# Binding a helix and a strand edge on a putative pterin-4-alpha-carbinolamine dehydratase

A protein surface that combines a helix, the edge of a strand and adjoining loops poses a mixed chemical problem. Its nonpolar side chains need shelter from water, while its backbone groups and charges need partners to replace the water they lose. Here a 74-residue minibinder meets such a site on a putative pterin-4-alpha-carbinolamine dehydratase. All structures and outcomes below are computed from models of the interface, and none is measured.

Target sequence: MTAQSQQKLSERKCAACSGQVEKLTAGEQLHLLDQLSEWSIENSHHLEKDYKFKNFKDALDWLNKIAEISEEENHHPDLYVGWGKVGIKIWTHKVDGLTTNDFILAAKIDQAENNKQ

Starting binder: QRYRMRPERVGPGLLRPVIEYEDDDPNDDSEAALARRWRIGVLAALQLAAEHPLPYEAFITRSGLRDPRDLPPQ

Modelled complex:
Amino acid sequence: MTAQSQQKLSERKCAACSGQVEKLTAGEQLHLLDQLSEWSIENSHHLEKDYKFKNFKDALDWLNKIAEISEEENHHPDLYVGWGKVGIKIWTHKVDGLTTNDFILAAKIDQAENNKQ
Amino acid sequence: QRYRMRPERVGPGLLRPVIEYEDDDPNDDSEAALARRWRIGVLAALQLAAEHPLPYEAFITRSGLRDPRDLPPQ
Repeated sequence: MTAQSQQKLSERKCAACSGQVEKLTAGEQLHLLDQLSEWSIENSHHLEKDYKFKNFKDALDWLNKIAEISEEENHHPDLYVGWGKVGIKIWTHKVDGLTTNDFILAAKIDQAENNKQ
Repeated sequence: QRYRMRPERVGPGLLRPVIEYEDDDPNDDSEAALARRWRIGVLAALQLAAEHPLPYEAFITRSGLRDPRDLPPQ
């Protein structure tokens, strides 16, 4: 617990939802949001980020990368995919709101985005 | 686990994947069933892109590949 809580979000691993997963307070959400790039918090309920691309193929490549990360973390966001667009909404269904896992997933997606440039 | 995907036209030059789940109980909302539908949704979207020249739109959710506006109220 303590060693993992001191790591950067992108270096952590999502905890299994079968364990104890606690809904974050608004203050905790804002603190963790500082480690993310261009995400927004909607109604203290979910993280949201939209991406635009110059063509359809780039959006599909991004979808595939998000799916890979989501499977590795066993945490599955809602996705919209269209021509040159990807939209992402992340929350934890078990608590109907935001947990640390949501921020971990978002941070890993940010890291993957930075690696693509 | 087994599914069929067919394209559905949802506007001029725009497709959406329509998924028929062969062994799915639509009332099963266990975490495993929801994750499986999500995975199939991703696969169907990629399959549509590989098989058709037209762009598509897809809503990939724990309830499957459906526009949230088309889903029954929860």

The binder's first helix lies across the target's Leu60, Ala67 and Glu71. Its third strand forms backbone hydrogen bonds with the target's Leu79 and Val81, and the flanking loops reach the target's Phe56, Trp83 and His93. Each mutant carries two swaps in the binder and is compared with the parent sequence, the best design up to that point.

## The helix and the strand

The first mutant combines L46E and T61Y, and its predicted affinity is much lower. In the parent, the binder's Leu46 grazes the target's Leu60, Leu63 and Asn64, and its Thr61 rests against the target's Asp78. The mutant yields no reliable model of the complex. A carboxylate beside leucines could be costly, as could a bulky ring in place of threonine.

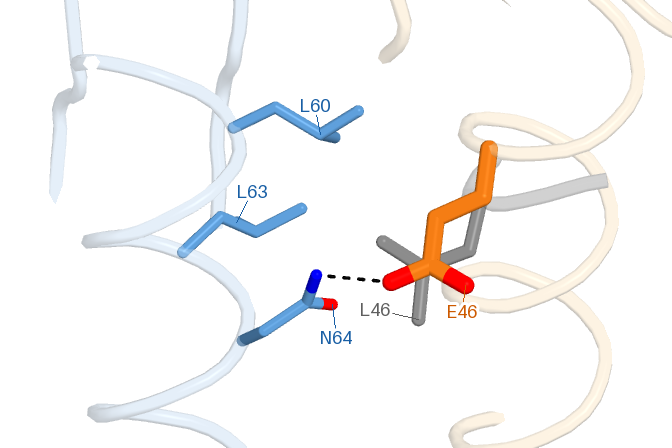
L46E is shown near the target's Leu60, Leu63 and Asn64, with the old side chain gray, the new one orange and target residues blue. Each close-up shows one of several predicted models, with close polar atoms joined by dashes; the text goes by what most predictions agree on, which may be fewer bonds.

With Y56F and F59V, predicted affinity is higher. The binder's Tyr56 meets the target's Phe56, Leu60 and Val81, whereas phenylalanine keeps only the contact with the target's Phe56. Val59 merely brushes the target's Tyr80, which Phe59 leaned on, and the binder's Arg62 gains the target's His76. Removing a hydroxyl from nonpolar surroundings may help, though the contacts do not clearly explain the gain. Both swaps enter the parent sequence.

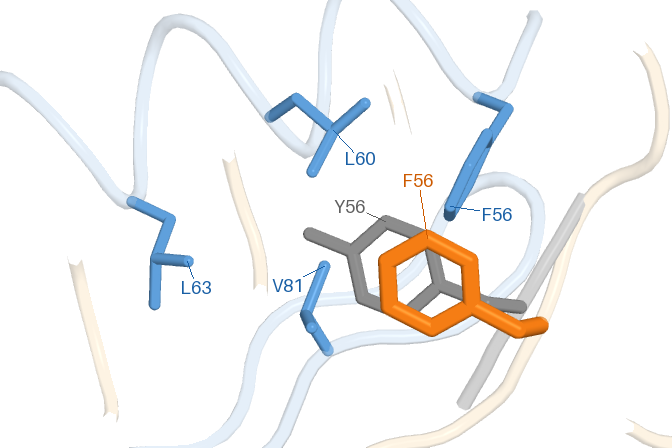
Y56F is shown with the target's Phe56, Leu60, Leu63 and Val81.

W38D with E57G gives a far lower predicted affinity. The binder's Trp38 spreads over the target's Ala67, Ser70, Glu71, His76, Pro77 and Leu79 and hydrogen-bonds to the backbone of Pro77, while its Glu57 hydrogen-bonds to the target's Tyr80. No dependable arrangement emerges for the mutant. Aspartate cannot cover the area of an indole, and glycine may also loosen the approach to the strand.

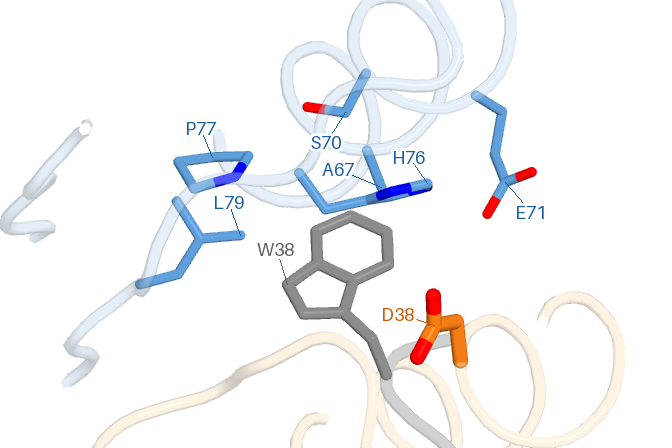
W38D is shown with the target's Ala67, Ser70, Glu71, His76, Pro77 and Leu79.

## The strand and its flanking loops

Predicted affinity is much lower for F56H with R62L. The parent's Phe56 touches the target's Phe56, and its Arg62 lies along the target's His76 and His93, hydrogen-bonding to the latter. The mutant cannot be placed with confidence. Histidine makes a nonpolar contact more polar and leucine removes a hydrogen-bonding side chain, so either could be responsible.

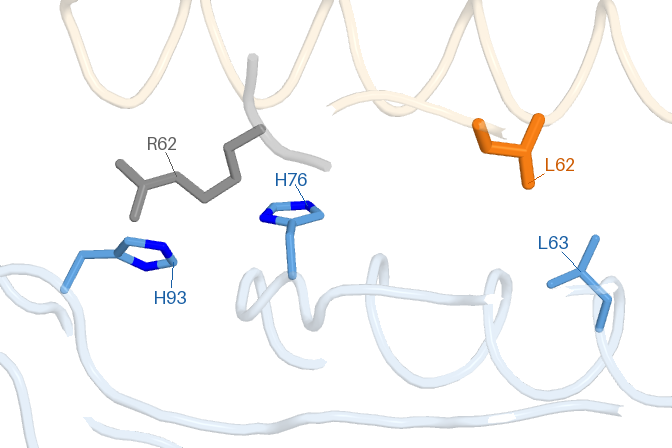
R62L is shown with the target's Leu63, His76 and His93, with the mutant laid onto the parent's pose.

The mutant with I60K and P68Y has a far lower predicted affinity. The binder's Ile60 normally nestles against the target's Leu63 and Leu79 and pairs with the backbone of Leu79. Lys60 instead meets the target's Tyr80, which Tyr68, unlike Pro68, does not hold. The whole binder shifts, gaining contacts elsewhere but losing those of its Val42, Ala49 and Pro55. A charge among leucines is a plausible cause.

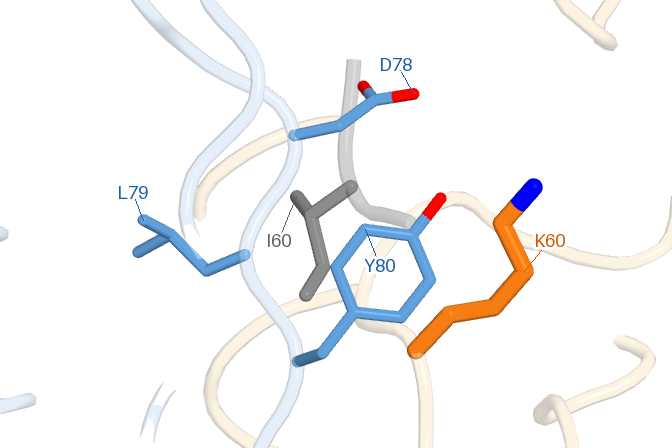
I60K is shown with the target's Asp78, Leu79 and Tyr80, with the parent laid onto the new pose.

P55Y and Q74D leave predicted affinity about the same. The binder's Tyr55 meets the target's Phe56 and Trp83, as Pro55 does, so one ring apparently can stand in for another here. The binder's terminal residue loses its faint contacts on becoming aspartate, and its Glu57 loses the hydrogen bond to the target's Tyr80. Neither swap is kept.

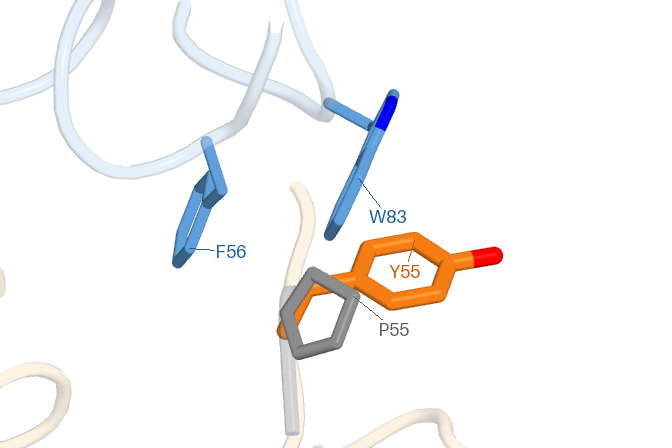
P55Y is shown with the target's Phe56 and Trp83.

## The periphery and the strand edge

For A50D with L71A, predicted affinity is higher. Neither binder position, one in the helix and one in a loop, touches the target consistently before or after. The binder's Glu57 even loses its hydrogen bond to the target's Tyr80, so the contacts do not account for the result. This mutant becomes the parent sequence.

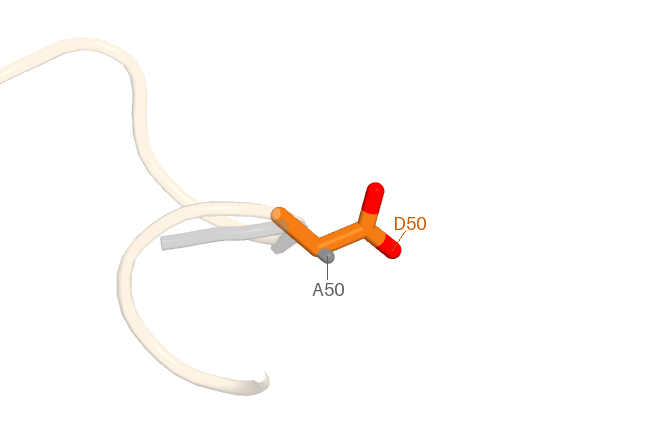
A50D is shown with no target residue close enough to be drawn.

A58I and R62P together leave predicted affinity essentially unchanged. The binder's residue 58 keeps its backbone hydrogen bond with the target's Val81. Pro62 only skims the target's His76 and Asp78, giving up the arginine's bond to His93. Meanwhile, the binder's Glu57 leaves the target's Tyr80 for a salt bridge with Lys85, and its Val59 settles against Tyr80. Gains and losses may cancel, and the parent is retained.

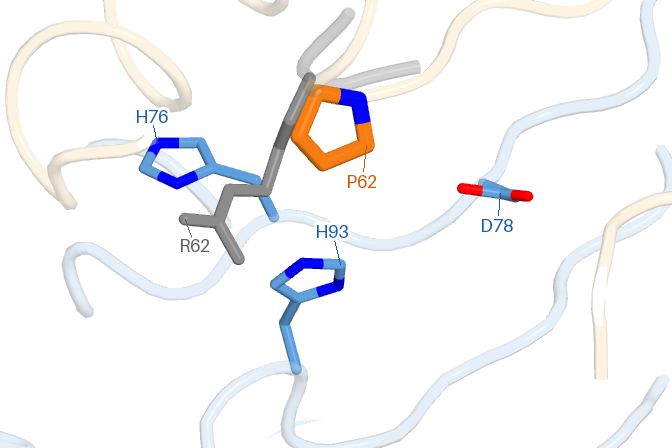
R62P is shown with the target's His76, Asp78 and His93.

Pairing L46I with E57P lowers predicted affinity. The binder's Ile46 still touches the target's Asn64, and its Pro57 still touches the target's Tyr80. However, the target's Phe56 loses the binder's Phe56 and meets its Ala49 instead. Proline may constrain the loop so that the neighboring ring is displaced, although isoleucine's branching in the helix could also matter.

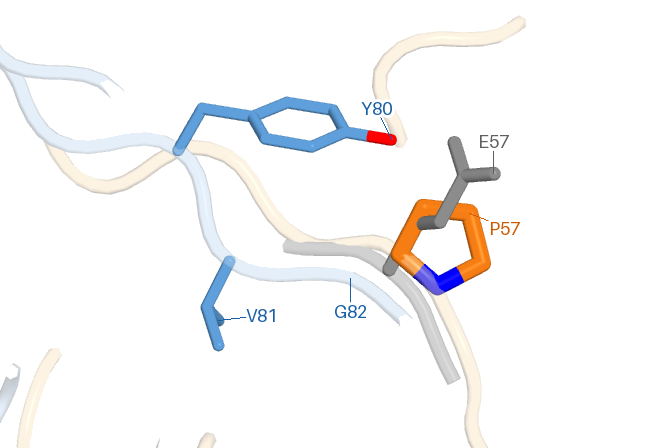
E57P is shown with the target's Tyr80, Val81 and Gly82.

## Around the target's Phe56 and Val81

P55V with F56Y brings a much lower predicted affinity. The binder's Val55 hardly reaches the target's Phe56 and no longer meets Trp83, while its Tyr56 preserves the ring contact. Since the starting design accommodates tyrosine here, suspicion falls more on the loss of proline's contacts, though the restored hydroxyl may contribute.

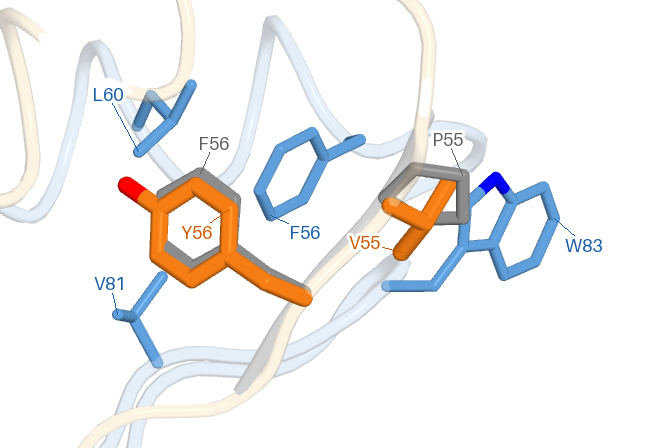
F56Y and P55V are shown with the target's Phe56, Leu60, Val81 and Trp83.

When F56W accompanies A58R, predicted affinity is far lower. The binder's Trp56 adds a contact with the target's Val81, and its Arg58 preserves the backbone pairing. But its Pro55 comes away from the target's Phe56 and Trp83, and its Glu57 trades the target's Tyr80 for Lys85. The larger ring may gain its own contact by pushing the loop out of place.

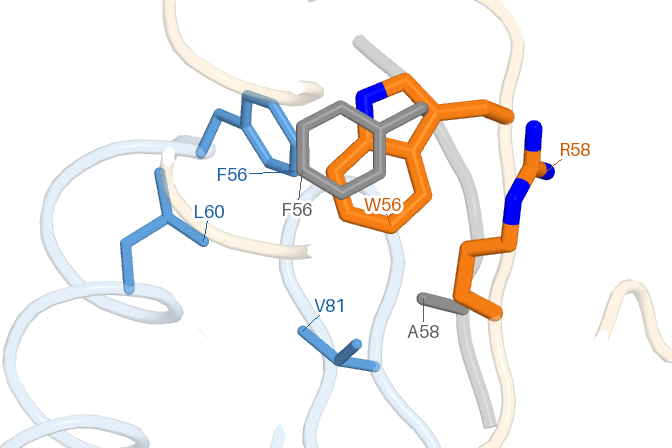
F56W and A58R are shown with the target's Phe56, Leu60 and Val81.

The swaps N27D and A58V raise predicted affinity. The binder's residue 27 stays clear of the target, and Val58 keeps the backbone bond to the target's Val81. The gains lie elsewhere: the binder's Glu57 and Val59 engage the target's Tyr80, and its Arg66 forms a salt bridge with the target's Asp78. Valine favors strands and may steady this one, although similarly branched isoleucine brought no net gain alongside R62P. Both swaps join the parent sequence.

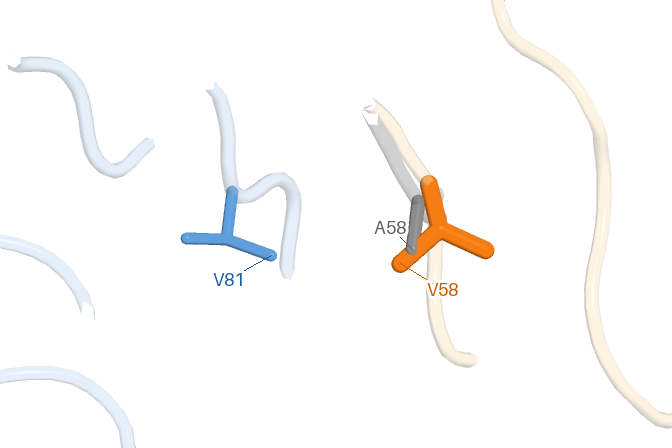
A58V is shown with the target's Val81.

Predicted affinity is much lower with E31Q and P55M. The binder's Gln31 makes a new hydrogen bond to the backbone of the target's Asn74, but its Met55 loses proline's hold on the target's Phe56 and Trp83. The binder's Glu57 also leaves the target's Tyr80, and its Trp38 leaves Glu71. New helix contacts evidently do not compensate, and flexible methionine may fail to organize the loop.

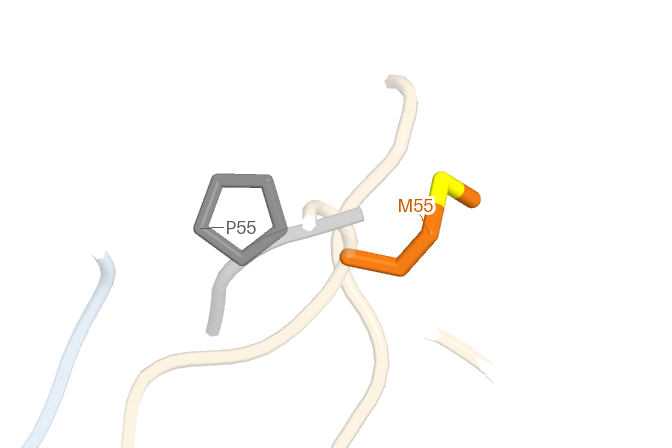
P55M is shown with the parent laid onto the new pose and no target residue close enough to be drawn.

## Across the helix and the two loops

A mutant bearing L46R and T61D has far lower predicted affinity. The binder's Arg46 makes only glancing contact with the target's Asn64, while its Asp61 puts a negative charge beside the target's Asp78. The salt bridge from the binder's Arg66 to Asp78 disappears, as do the contacts of its Ile60 with Leu63 and its Arg62 with His76. Repulsion is a likely contributor, though its effect is not isolated.

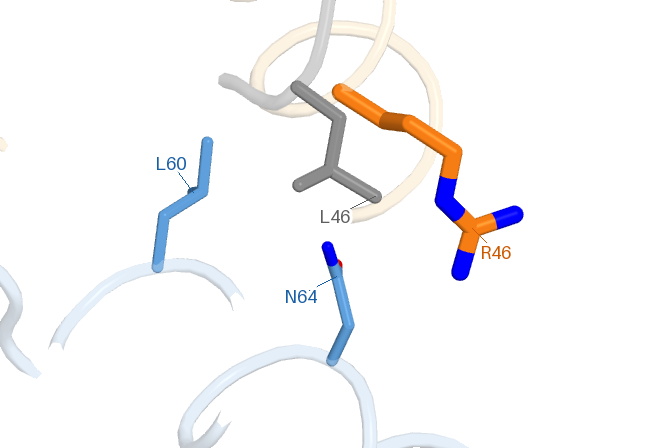
L46R is shown with the target's Leu60 and Asn64.

W38N with R62Q lowers predicted affinity sharply. The binder's Asn38 keeps the hydrogen bond to the backbone of the target's Pro77, but of tryptophan's broad footprint only His76 remains. Its Gln62 still bonds to the target's His93 and adds a bond to the backbone of His76, while its Arg66 loses the salt bridge. With these hydrogen bonds preserved, the indole's lost coverage seems the likeliest cost.

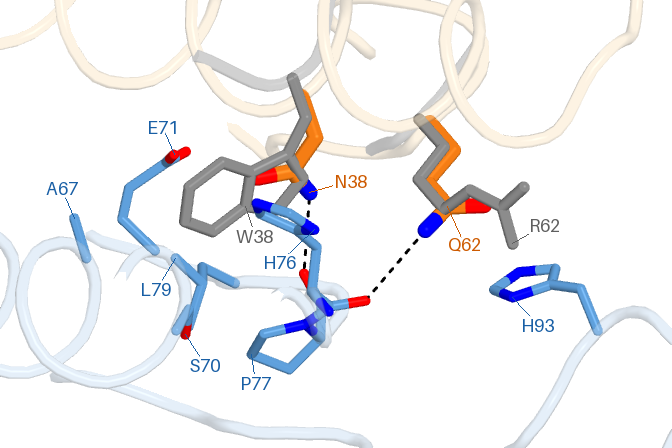
W38N and R62Q are shown with the target's Ala67, Ser70, Glu71, His76, Pro77, Leu79 and His93.

With L54M and P55F, predicted affinity is lower. The binder's residue 54 brushes the target's Phe56 before and after, and its Phe55 meets the target's Phe56 and Trp83, as proline does. The contacts leave the decline unexplained. Given the neutral outcome of the mutant containing P55Y, aromatic rings here seem at best to match proline.

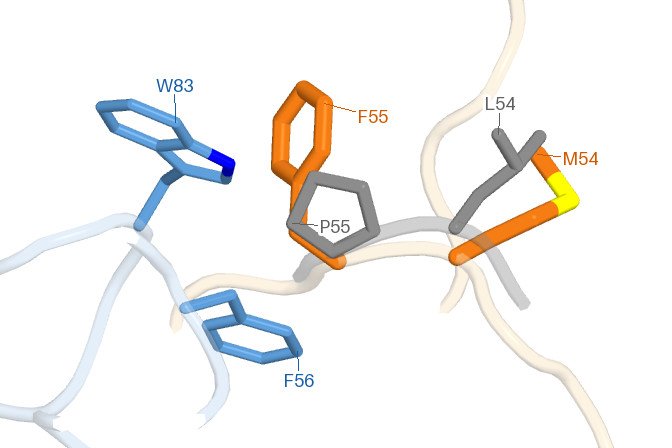
P55F and L54M are shown with the target's Phe56 and Trp83.

Combining W38F and I60K gives much lower predicted affinity. No credible complex is modelled. Phenylalanine lacks the indole NH with which the binder's Trp38 can bond to the target's Pro77, and lysine replaces the nonpolar Ile60 beside the target's Leu63. Because I60K also appears in an earlier mutant that fares poorly, this result cannot show whether phenylalanine alone would be tolerated.

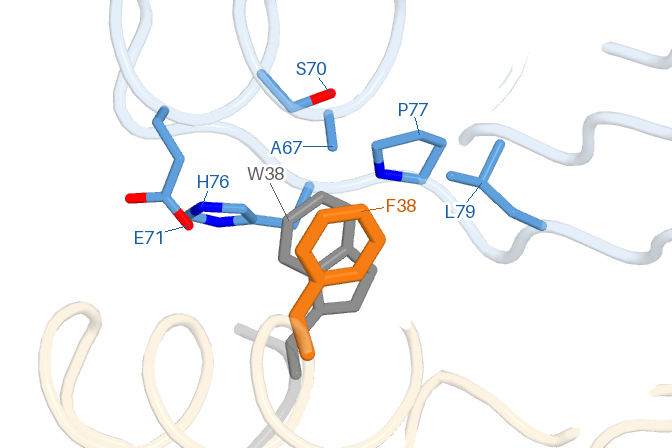
W38F is shown with the target's Ala67, Ser70, Glu71, His76, Pro77 and Leu79.

For L46I with F56W, predicted affinity is far lower. The binder's Ile46 only grazes the target's Leu63 and Asn64, and its Trp38 loses the target's Glu71. Its Trp56 again reaches the target's Val81, its Pro55 again loses Phe56 and Trp83, and its Glu57 again bridges to Lys85. The same rearrangement with a different accompanying swap suggests that tryptophan is too large for this loop position.

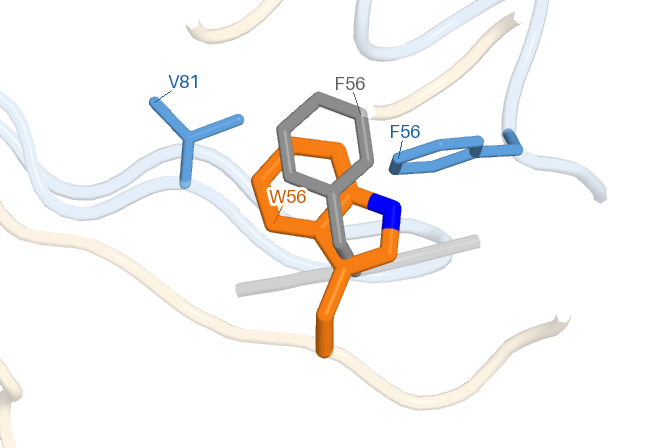
F56W is shown with the target's Phe56 and Val81.

## What the site favors

The best design is the mutant that introduces N27D and A58V, and it also carries Y56F, F59V, A50D and L71A. Its predicted affinity is much higher than that of the starting binder, and its interface is modelled with confidence.

Final binder: QRYRMRPERVGPGLLRPVIEYEDDDPDDDSEAALARRWRIGVLAALQLADEHPLPFEVVITRSGLRDPRDAPPQ

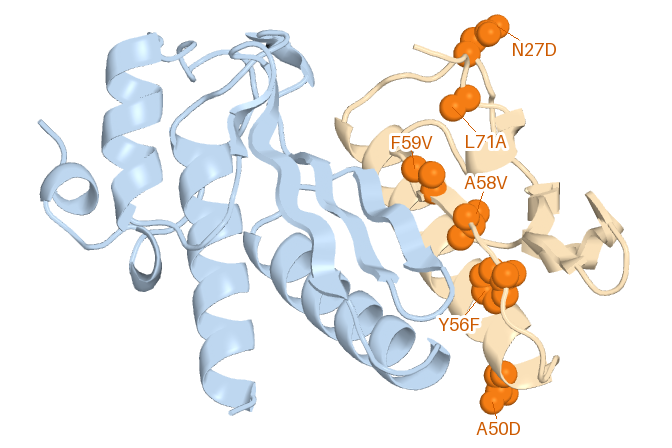
The final complex is shown with the target pale blue, the binder pale orange and the side chains that differ from the start as orange spheres.

Because every swap is tested in a pair, preferences at single positions remain inferences. On the binder's helix, the predictions favor tryptophan at 38, which offers both broad coverage and a hydrogen bond to the target's Pro77. Nonpolar Val42, Leu46 and Ala49 line the target's helix. Mutants with a small polar residue at 38, or a charge or isoleucine at 46, all have lower predicted affinity.

In the binder's loop before the strand, the models favor Pro55 and Phe56 against the target's aromatic rings. Tyrosine appears tolerable at 55, whereas valine and methionine there, and histidine or tryptophan at 56, look best avoided. Along the strand, they favor backbone pairing through Val58 and Ile60, with Glu57 and Val59 beside the target's Tyr80 and no lysine at 60.

At the polar end, the binder's Arg62 meets the target's histidines, though it appears replaceable. Next to the target's Asp78, the predictions favor a small neutral Thr61 and a positive Arg66 on the binder, with no competing negative charge.